User: My target is a GrpB family protein from Actinomycetota: MTAPDPDLLLEADRLRREVDLLLKTRLARPVEHVGSTAVPGLPSKPTVDLLGAVHDLDTADAAASALIAAGWELIPPEVDYRPWRRFWVLPDGDHRRAHLYLIAADHPRVDDLVRFRDHLRSDRRTAAAYGALKHRLARQHVLDRDAYTRAKMSFIDEVLDGLGDR

My starting design is a 69-residue minibinder: MTTAEKLAIVAEQRKLVAKLNKEQKKAQAAYLKGKADEAKRLGDKEGFEFWNYTYLAFNALARGLVKNQ

Predicted starting complex, target first:
């Protein structure tokens, strides 16, 4: 994993604008580039993570035809096991070119994702600690996705709890 | 399609994914997508719903379990 390529950042901006146009008024806020590729200098896989804060999940489901026509594929909620979101993938062969998370605008996860990104952008030490954690977890949990996800979420929650005076 | 029907499809696809190697998973995903595309071309709305959902569930399980782990 390496720092985000300038071409990846241009791709992220292009995809963000495309999803803005596809979803239009279904969005309560403009689409956000989130995740590790949105943090300069943070090693990451070259998959763009996008957040779409929608008015509600029924509104997200109403956008399905537009997303499908643009090449997005839904991870069914029955597989995703996260009823508070819709998880869409933009494939490129065997690679995931982008992820799109549609979440109701009033769900606390929306602000959590943005606040975490913004904190890592402004706090190099925390960003480095997160990168080191992900690297360590990838070695330790190659076959245990749940443990990897739990440890990553625990770190994120601790960081956000430390920002509670905001 | 009902939630119970969707969960049954997911359970079946999870069992199938566990039995297949990488090349067999690619072939199965292509087969399911082909069935969905055929149903769409024929205007078979119920068939498209079933095959497209089955494709999406299979592909998520096959690639998610392998790529994301």
């Amino acid at each position: 994993m390496t720092a985000p390529d300038p071409d990846l950042l241009l791709e992220a901006d292009r995809l963000r604008r495309e999803v803005d146009l596809l979803l239009k008024t279904r969005l309560a806020r403009p689409v956000e580039h989130v995740g590790s590729t949105a943090v300069p200098g943070l090693p990451s896989k070259p998959t763009v993570d996008l957040l779409g804060a929608v008015h509600d999940l029924d509104t997200a489901d109403a956008a399905a035809s537009a997303l499908i026509a643009a090449g997005w594929e839904l991870i069914p909620p029955e597989v995703d096991y996260r009823p508070w979101r819709r998880f869409w993938v933009l494939p490129d062969g065997d690679h995931r070119r982008a992820h799109l998370y549609l979440i109701a605008a009033d769900h606390p996860r929306v602000d959590d994702l943005v606040r975490f990104r913004d904190h890592l952008r402004s706090d190099r030490r925390t960003a480095a600690a997160y990168g080191a954690l992900k690297h360590r977890l990838a070695r330790q949990h190659v076959l245990d996705r749940d443990a990897y996800t739990r440890a990553k979420m625990s770190f994120i929650d601790e960081v956000l709890d430390g920002l509670g005076d905001r | 399609m009902t939630t119970a029907e969707k969960l049954a499809i997911v359970a079946e696809q999870r069992k199938l994914v566990a039995k297949l190697n990488k090349e067999q998973k690619k072939a199965q995903a292509a087969y399911l997508k082909g069935k969905a595309d055929e149903a769409k071309r024929l205007g078979d709305k119920e068939g498209f719903e079933f095959w497209n959902y089955t494709y999406l569930a299979f592909n998520a399980l096959a690639r998610g379990l392998v790529k994301n782990q």

How does it sit on the target?

Reply: Mostly against the target's stretch from Glu73 to Tyr81. From the binder's third helix, Tyr53, Leu56, Ala60 and Leu61 cover a nonpolar patch formed by target Ile75, Pro76 and Val79, while Tyr53 and Tyr55 hydrogen-bond to target Glu78 and Glu73, respectively. The first helix lies alongside, its Arg14 hydrogen-bonding to target Tyr81, and binder Lys26 and Arg63 form salt bridges with target Asp94.

All structures and outcomes here are computed predictions, untested by experiment. Each step mutates the parent, meaning the best binder so far, and is compared with it.

User: Can you tell me whether p.Leu56Lys improves or worsens predicted binding?

Reply: It worsens it, so the parent stays. Leu56 rests against target Glu73 and Pro76, and with lysine the binder cannot be placed reliably. Lysine could in principle pair with the glutamate, but nonpolar contact seems to matter more here.

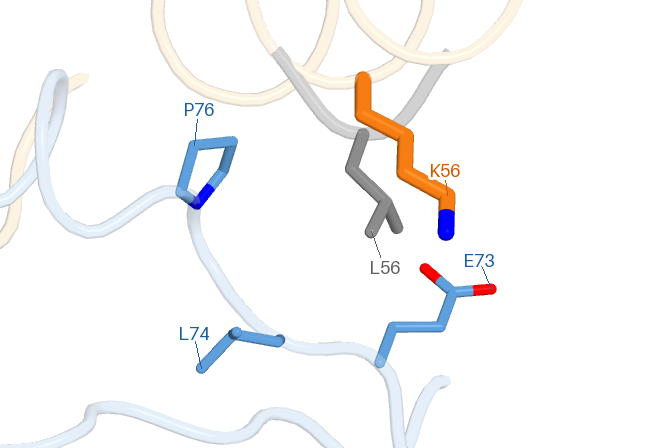
The site of p.Leu56Lys, with the old side chain gray, the new one orange, and target Glu73, Leu74 and Pro76 blue. Only one of the repeated predictions is pictured each time, with dashes for its possible hydrogen bonds; the text follows the consensus of the predictions, so the two can differ.

User: Is p.Ala57Val something I'd regret ordering?

Reply: No, predicted binding improves, and this becomes the parent. Ala57, in the third helix, only grazes target Pro76 and Val79. Valine's two extra methyl groups reach the proline ring, probably filling a small gap.

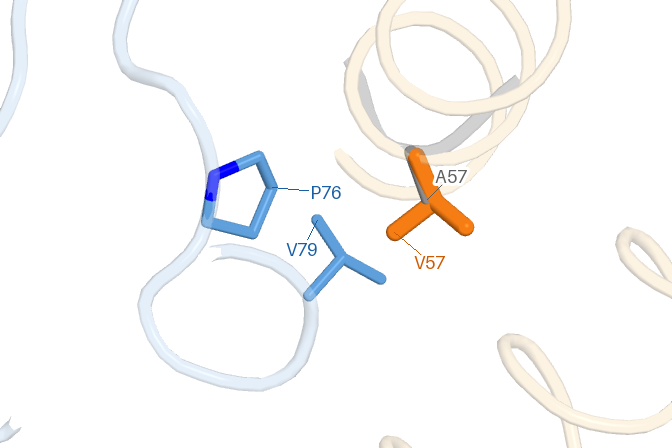
The p.Ala57Val mutation beside target Pro76 and Val79.

User: Is binding gained or reduced with p.Gly64Asp + p.Leu65Gln + p.Val66Trp?

Reply: Neither; it's predicted to be about the same, and the parent stays. In the binder's tail, Asp64 gains a salt bridge to target Arg145. However, position 65 lets go of target Ile75 and Arg96, position 66 leaves target Val79 and Asp80, and the binder shifts. The gain and losses may cancel.

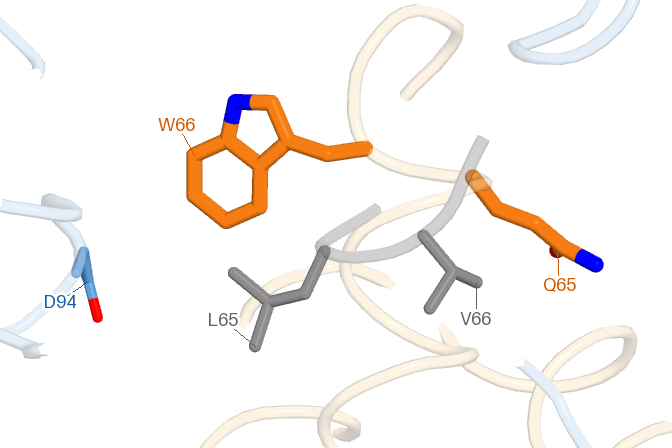
The p.Leu65Gln + p.Val66Trp mutations with target Asp94, the parent overlaid on the new pose.

User: What's p.Leu7Gln + p.Arg14Glu + p.Leu56Ala likely to do?

Reply: Likely diminish binding, by the prediction, so it is dropped. The first helix loses its packing against target Glu78 and its hydrogen bond to target Tyr81. The shorter Ala56 keeps target Pro76 but no longer reaches Glu73. Any of these losses could contribute.

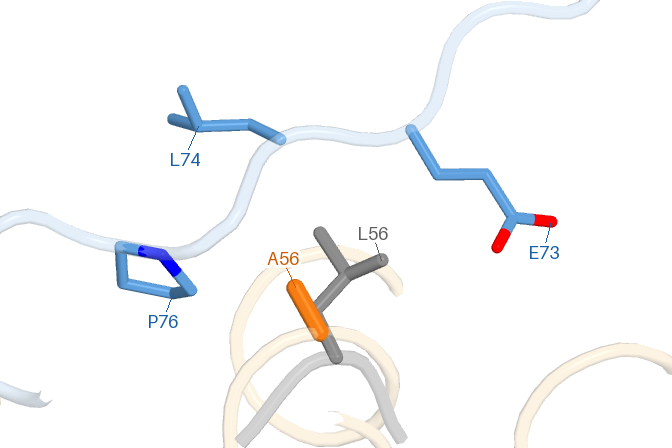
The p.Leu56Ala mutation beside target Glu73, Leu74 and Pro76.

User: Does p.Gln28Lys + p.Leu65Ile improve or worsen binding?

Reply: It improves predicted binding, and both mutations carry forward. Position 28, in the second helix, has no lasting target contact either way. Leu65 lies against target Ile75 and Arg96, whereas Ile65 only brushes them and their neighbours. Binder Arg63 gains packing against target Asp94, but the contacts don't clearly explain the improvement.

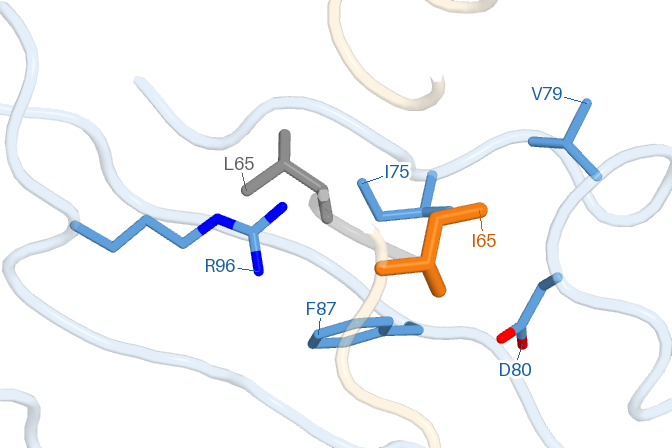
The p.Leu65Ile mutation among target Ile75, Val79, Asp80, Phe87 and Arg96.

User: Would I regret ordering p.Asn68Glu?

Reply: Not really; expected binding is about unchanged, so Asn68 stays. This tail asparagine skims several target residues. Glutamate settles against target Tyr101, and binder Ile65 against target Asp80, without evident benefit.

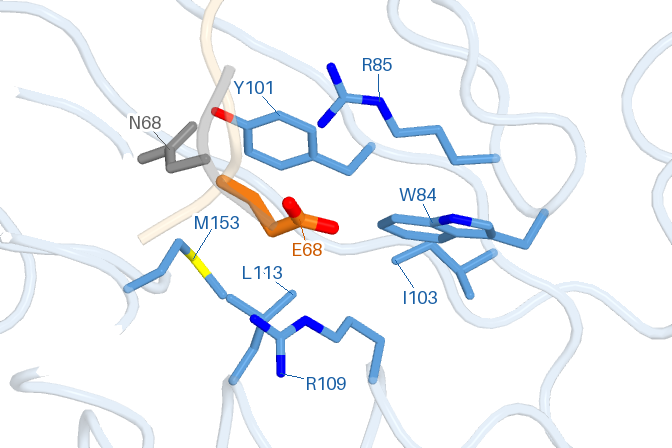
The p.Asn68Glu mutation near target Arg85, Tyr101, Leu113 and Met153.

User: Is binding gained or reduced with p.Leu61Arg + p.Ile65Val?

Reply: Greatly reduced in the prediction, so neither is kept. Leu61 normally covers target Val79, and the variant has no dependable pose. Placing a charge against that nonpolar side chain is a plausible cause, though shortening Ile65 may also matter.

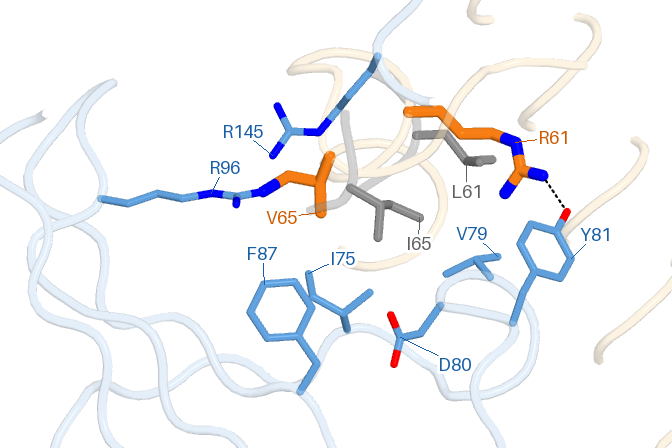
The p.Leu61Arg + p.Ile65Val mutations near target Ile75, Val79, Asp80 and Phe87.

User: What's p.Arg14Lys + p.Tyr53Val + p.Gln69Lys likely to do?

Reply: Diminish predicted binding sharply, so the parent stays. In the parent, Arg14 bonds to target Tyr81, Tyr53 spans target Pro76 and Glu78, and Gln69 touches target Leu113. No trustworthy placement emerges for the variant. Valine lacks tyrosine's ring and hydroxyl, but its effect can't be separated from those of the lysines.

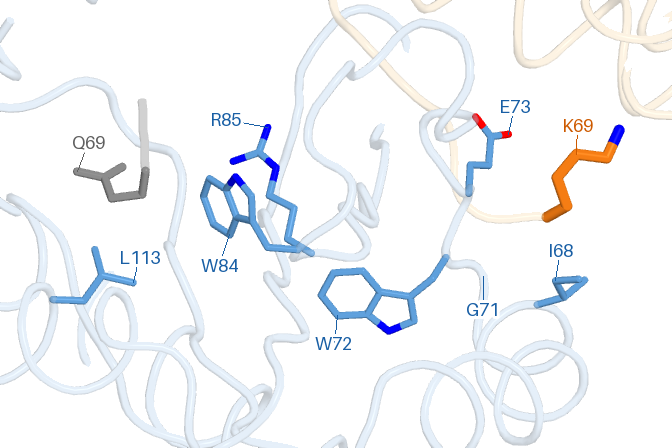
The p.Gln69Lys mutation, overlaid on the parent's pose, with target Trp84, Arg85 and Leu113.

User: Can you tell me whether p.Asn21Asp improves or worsens binding?

Reply: Neither; the prediction looks neutral, and Asn21 stays. This binder loop position makes no persistent target contact with either residue, which probably explains why the added charge matters little.

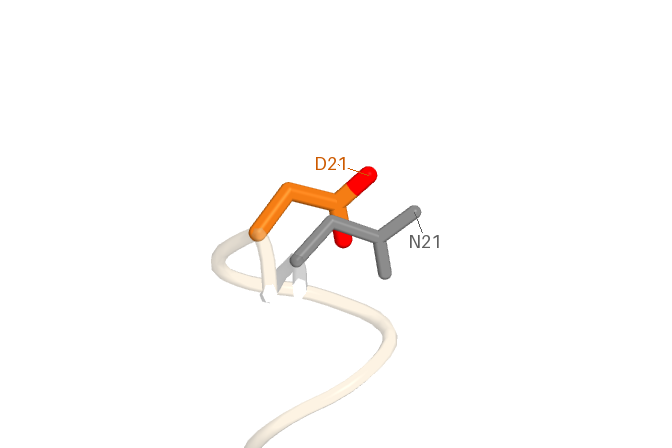
The p.Asn21Asp mutation, with no target residue close enough to draw.

User: Is p.Tyr53Arg + p.Ala60Val + p.Arg63Ile something I'd regret ordering?

Reply: Probably; predicted binding gets far worse, and the set is dropped. It alters three contacts along the third helix: Tyr53 with target Pro76 and Glu78, Ala60 with target Ile75, and Arg63 with target Asp94. Valine might crowd the interface and isoleucine cannot form a salt bridge, but the pose is too uncertain to assign blame.

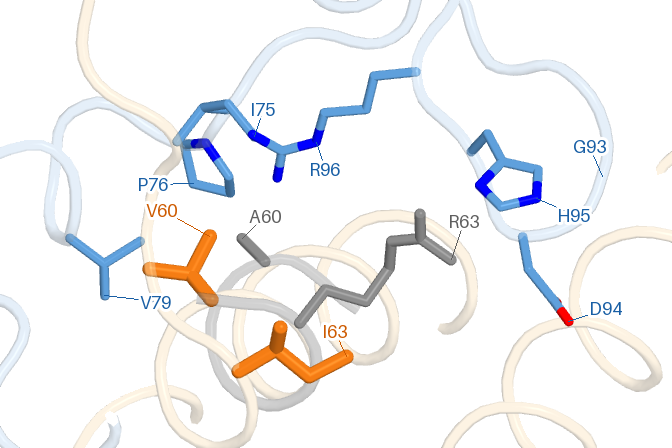
The p.Ala60Val + p.Arg63Ile mutations near target Ile75, Pro76, Asp94 and Arg96.

User: Is binding gained or reduced with p.Lys45Ala + p.Lys67Ser?

Reply: Gained, in the prediction, and this becomes the parent. Lys67 lies against target Arg82 and Thr149, while Ser67 hydrogen-bonds to target Arg85 and nestles against Phe87 and Tyr101. Binder Val66 and Asn68 also gain hydrogen bonds, to target Arg96 and Asp49. A small, uncharged residue may seat the tail better among these arginines. Position 45, in the third helix, stays off the interface, though its contribution can't be excluded.

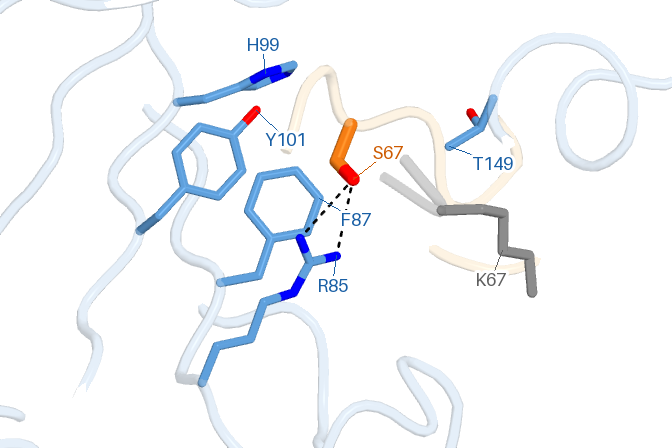
The p.Lys67Ser mutation near target Arg85, Phe87 and Tyr101, the parent overlaid on the new pose.

User: What's p.Lys26Asn + p.Leu56Val likely to do?

Reply: Diminish modelled binding greatly, so neither is kept. Asn26 loses the second helix's salt bridge to target Asp94. Val56 still touches target Pro76 but not Glu73, and binder Tyr53 and Ile65 lose some packing too. Both the missing charge and valine's shorter reach could be responsible.

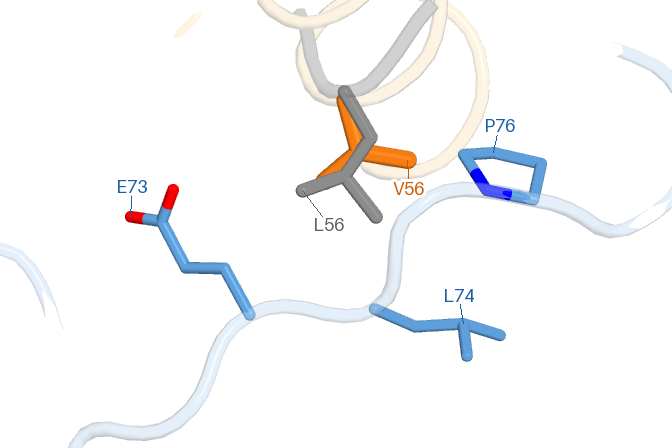
The p.Leu56Val mutation beside target Glu73, Leu74 and Pro76.

User: Does p.Asn68Tyr improve or worsen binding?

Reply: Neither; it looks neutral in the prediction, and the parent stays. Tyrosine keeps the backbone hydrogen bond to target Tyr101 but gives up asparagine's bond to target Asp49. Binder Arg63 and Ile65 also lose contacts, and nothing obvious explains why these losses are tolerated.

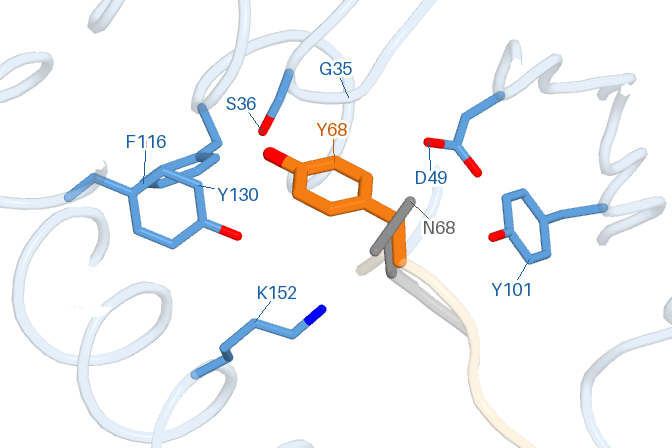
The p.Asn68Tyr mutation near target Gly35, Asp49, Tyr101 and Phe116.

User: Would I regret ordering p.Lys6His?

Reply: Probably; expected binding gets worse, so Lys6 stays. Either residue makes only glancing contact with target Glu78 from the first helix. Binder Tyr53 loses packing on that glutamate, and binder Arg63 comes near the similarly charged target Arg96, so the effect may be indirect.

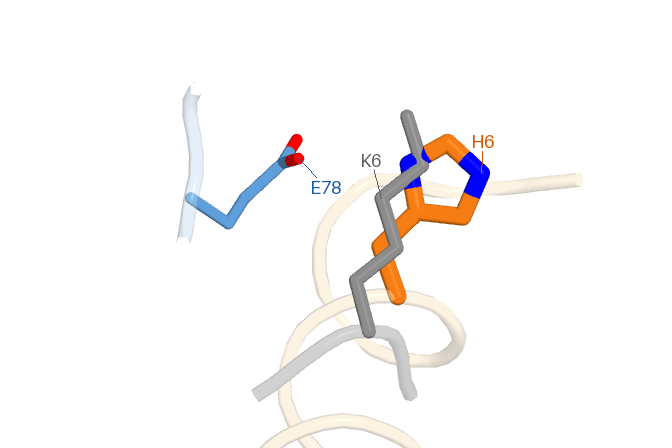
The p.Lys6His mutation beside target Glu78.

User: Is binding gained or reduced with p.Tyr55Phe + p.Val66Thr?

Reply: Reduced, as computed, and the pair is dropped. Without the hydroxyl, Phe55 cannot hydrogen-bond to target Glu73 and hardly reaches it. Thr66 bonds to target Arg96 but loses valine's packing on target Arg145. Either loss could account for the decline.

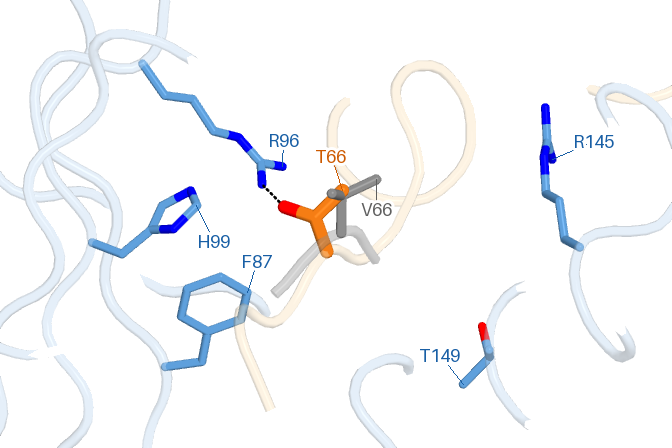
The p.Val66Thr mutation near target Phe87, Arg96 and Arg145.

User: What's p.Tyr55Arg + p.Ile65Tyr likely to do?

Reply: Diminish predicted binding, so the parent stays. Arg55 trades tyrosine's hydrogen bond and packing for a salt bridge with target Glu73. The bulkier Tyr65 keeps target Ile75 but swaps Val79 and Asp80 for Val89 and Arg96. Meanwhile, binder Lys26 loses its salt bridge, and binder Val66 and Asn68 lose hydrogen bonds, which may outweigh the new pairing.

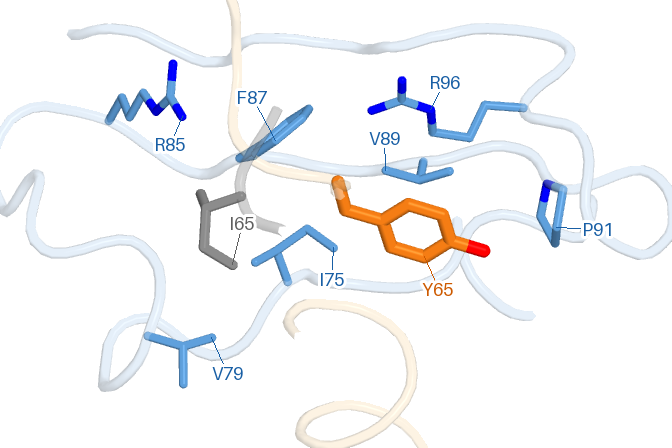
The p.Ile65Tyr mutation among target Ile75, Val79, Val89 and Arg96.

User: Can you tell me whether p.Val66Pro + p.Gln69Leu improves or worsens binding?

Reply: Neither; modelled binding is similar, and the parent stays. Pro66 keeps the backbone bond to target Arg96 but leaves target Arg145. Leu69 adds packing on target Val34 and Asp49, and its backbone bond moves from target Arg85 to Tyr101. It looks like an even trade.

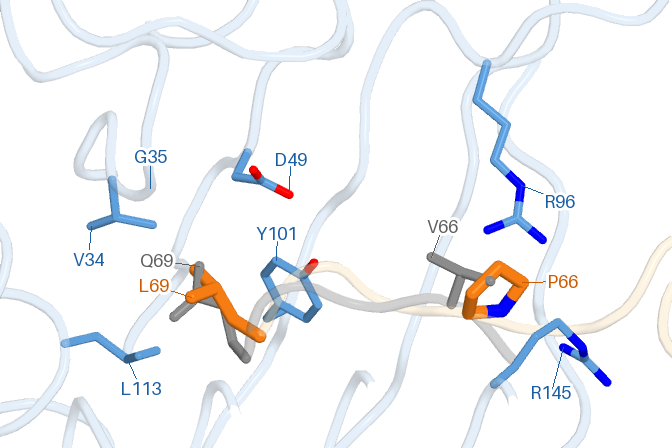
The p.Val66Pro + p.Gln69Leu mutations near target Val34, Asp49, Arg96, Tyr101 and Arg145.

User: Is p.Arg63Gln + p.Val66Ile + p.Asn68Phe something I'd regret ordering?

Reply: No, it improves predicted binding, and all three carry forward. Phe68 gives up the hydrogen bond to target Asp49 but fills a largely nonpolar pocket lined by target Gly35, Asp49, Tyr101, Leu113, Phe116 and Ile156. Tyrosine's neutral result suggests that a ring alone isn't enough; its hydroxyl may fit poorly, or the accompanying mutations may matter.

Where Arg63 touches target Gly93 and Asp94, the uncharged Gln63 hydrogen-bonds with target Asp94, Arg96 and Arg145, partly through backbone atoms. Ile66 preserves valine's contacts. No single mutation can take the credit.

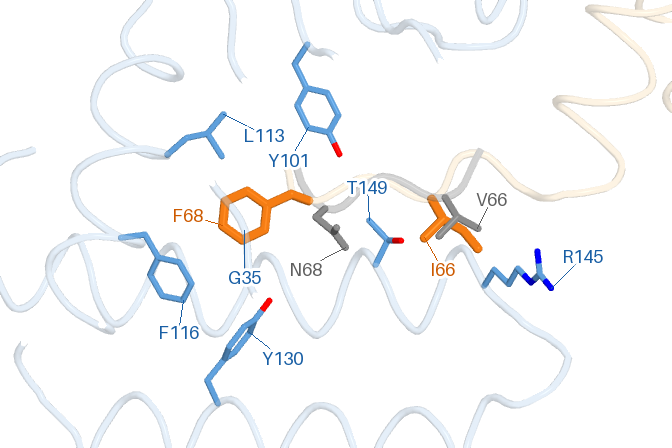
The p.Val66Ile + p.Asn68Phe mutations near target Gly35, Tyr101, Leu113, Phe116 and Arg145.

User: Is binding gained or reduced with p.Leu56Met + p.Ala60Glu + p.Phe68Lys?

Reply: Sharply reduced in the prediction, so the parent stays. The variant finds no convincing pose. Glutamate puts a charge where Ala60 meets target Ile75, lysine puts one where Phe68 fills its pocket, and methionine reshapes the side chain facing target Glu73 and Pro76. Burying charges is a likely cost, though no mutation is isolated.

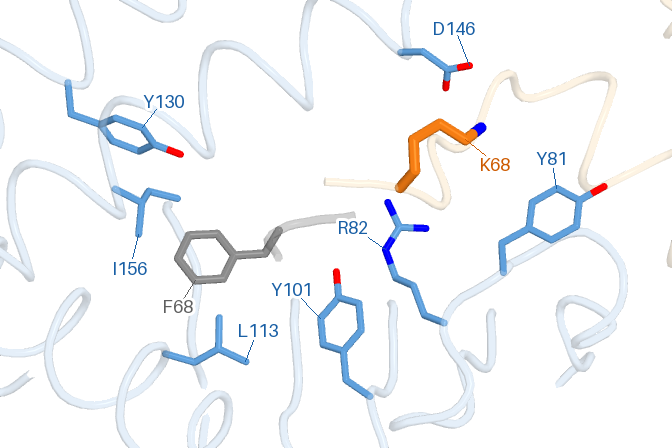
The p.Phe68Lys mutation, overlaid on the parent's pose, with target Tyr101, Leu113 and Ile156.

User: Which design comes out best overall?

Reply: The one carrying p.Gln28Lys + p.Lys45Ala + p.Ala57Val + p.Arg63Gln + p.Leu65Ile + p.Val66Ile + p.Lys67Ser + p.Asn68Phe. It is predicted to bind far better than the start, with a confidently modelled interface.

Its sequence is: MTTAEKLAIVAEQRKLVAKLNKEQKKAKAAYLKGKADEAKRLGDAEGFEFWNYTYLVFNALAQGIISFQ

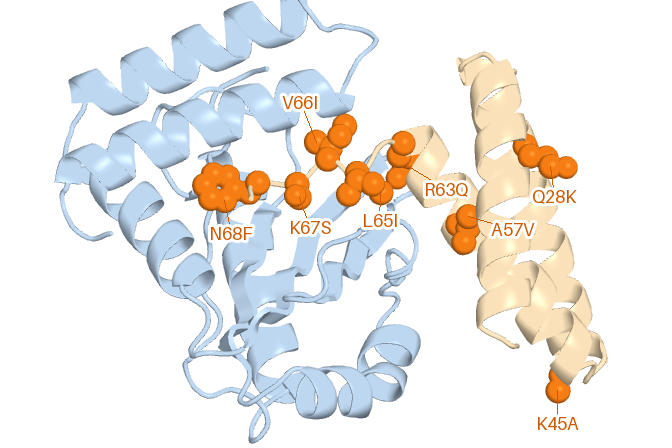
The final complex, with the target pale blue, the binder pale orange, and side chains that differ from the start as orange spheres.

User: So what does this target want from a binder?

Reply: The predictions favor close nonpolar cover of target Ile75, Pro76 and Val79, supplied by binder Leu56, Val57, Ala60 and Leu61. Val57 is the only gain traced to a single mutation. Around that patch, they favor keeping polar partners: binder Tyr53 for target Glu78, Tyr55 for target Glu73, Arg14 for target Tyr81 and Lys26 for target Asp94.

Toward the binder's tail, they favor neutral, hydrogen-bonding Gln63, branched nonpolar residues at 65 and 66, a small polar Ser67 beside target Arg85, and Phe68 in the pocket by target Tyr101 and Phe116.

They argue against lysine at binder position 56 and, on evidence from combined mutations only, against shortening Leu56, replacing Tyr53 or Tyr55, or putting charges at 60 and 61 or lysine at 68. A new salt bridge is not enough to improve predicted binding when existing packing and hydrogen bonds are lost along with it.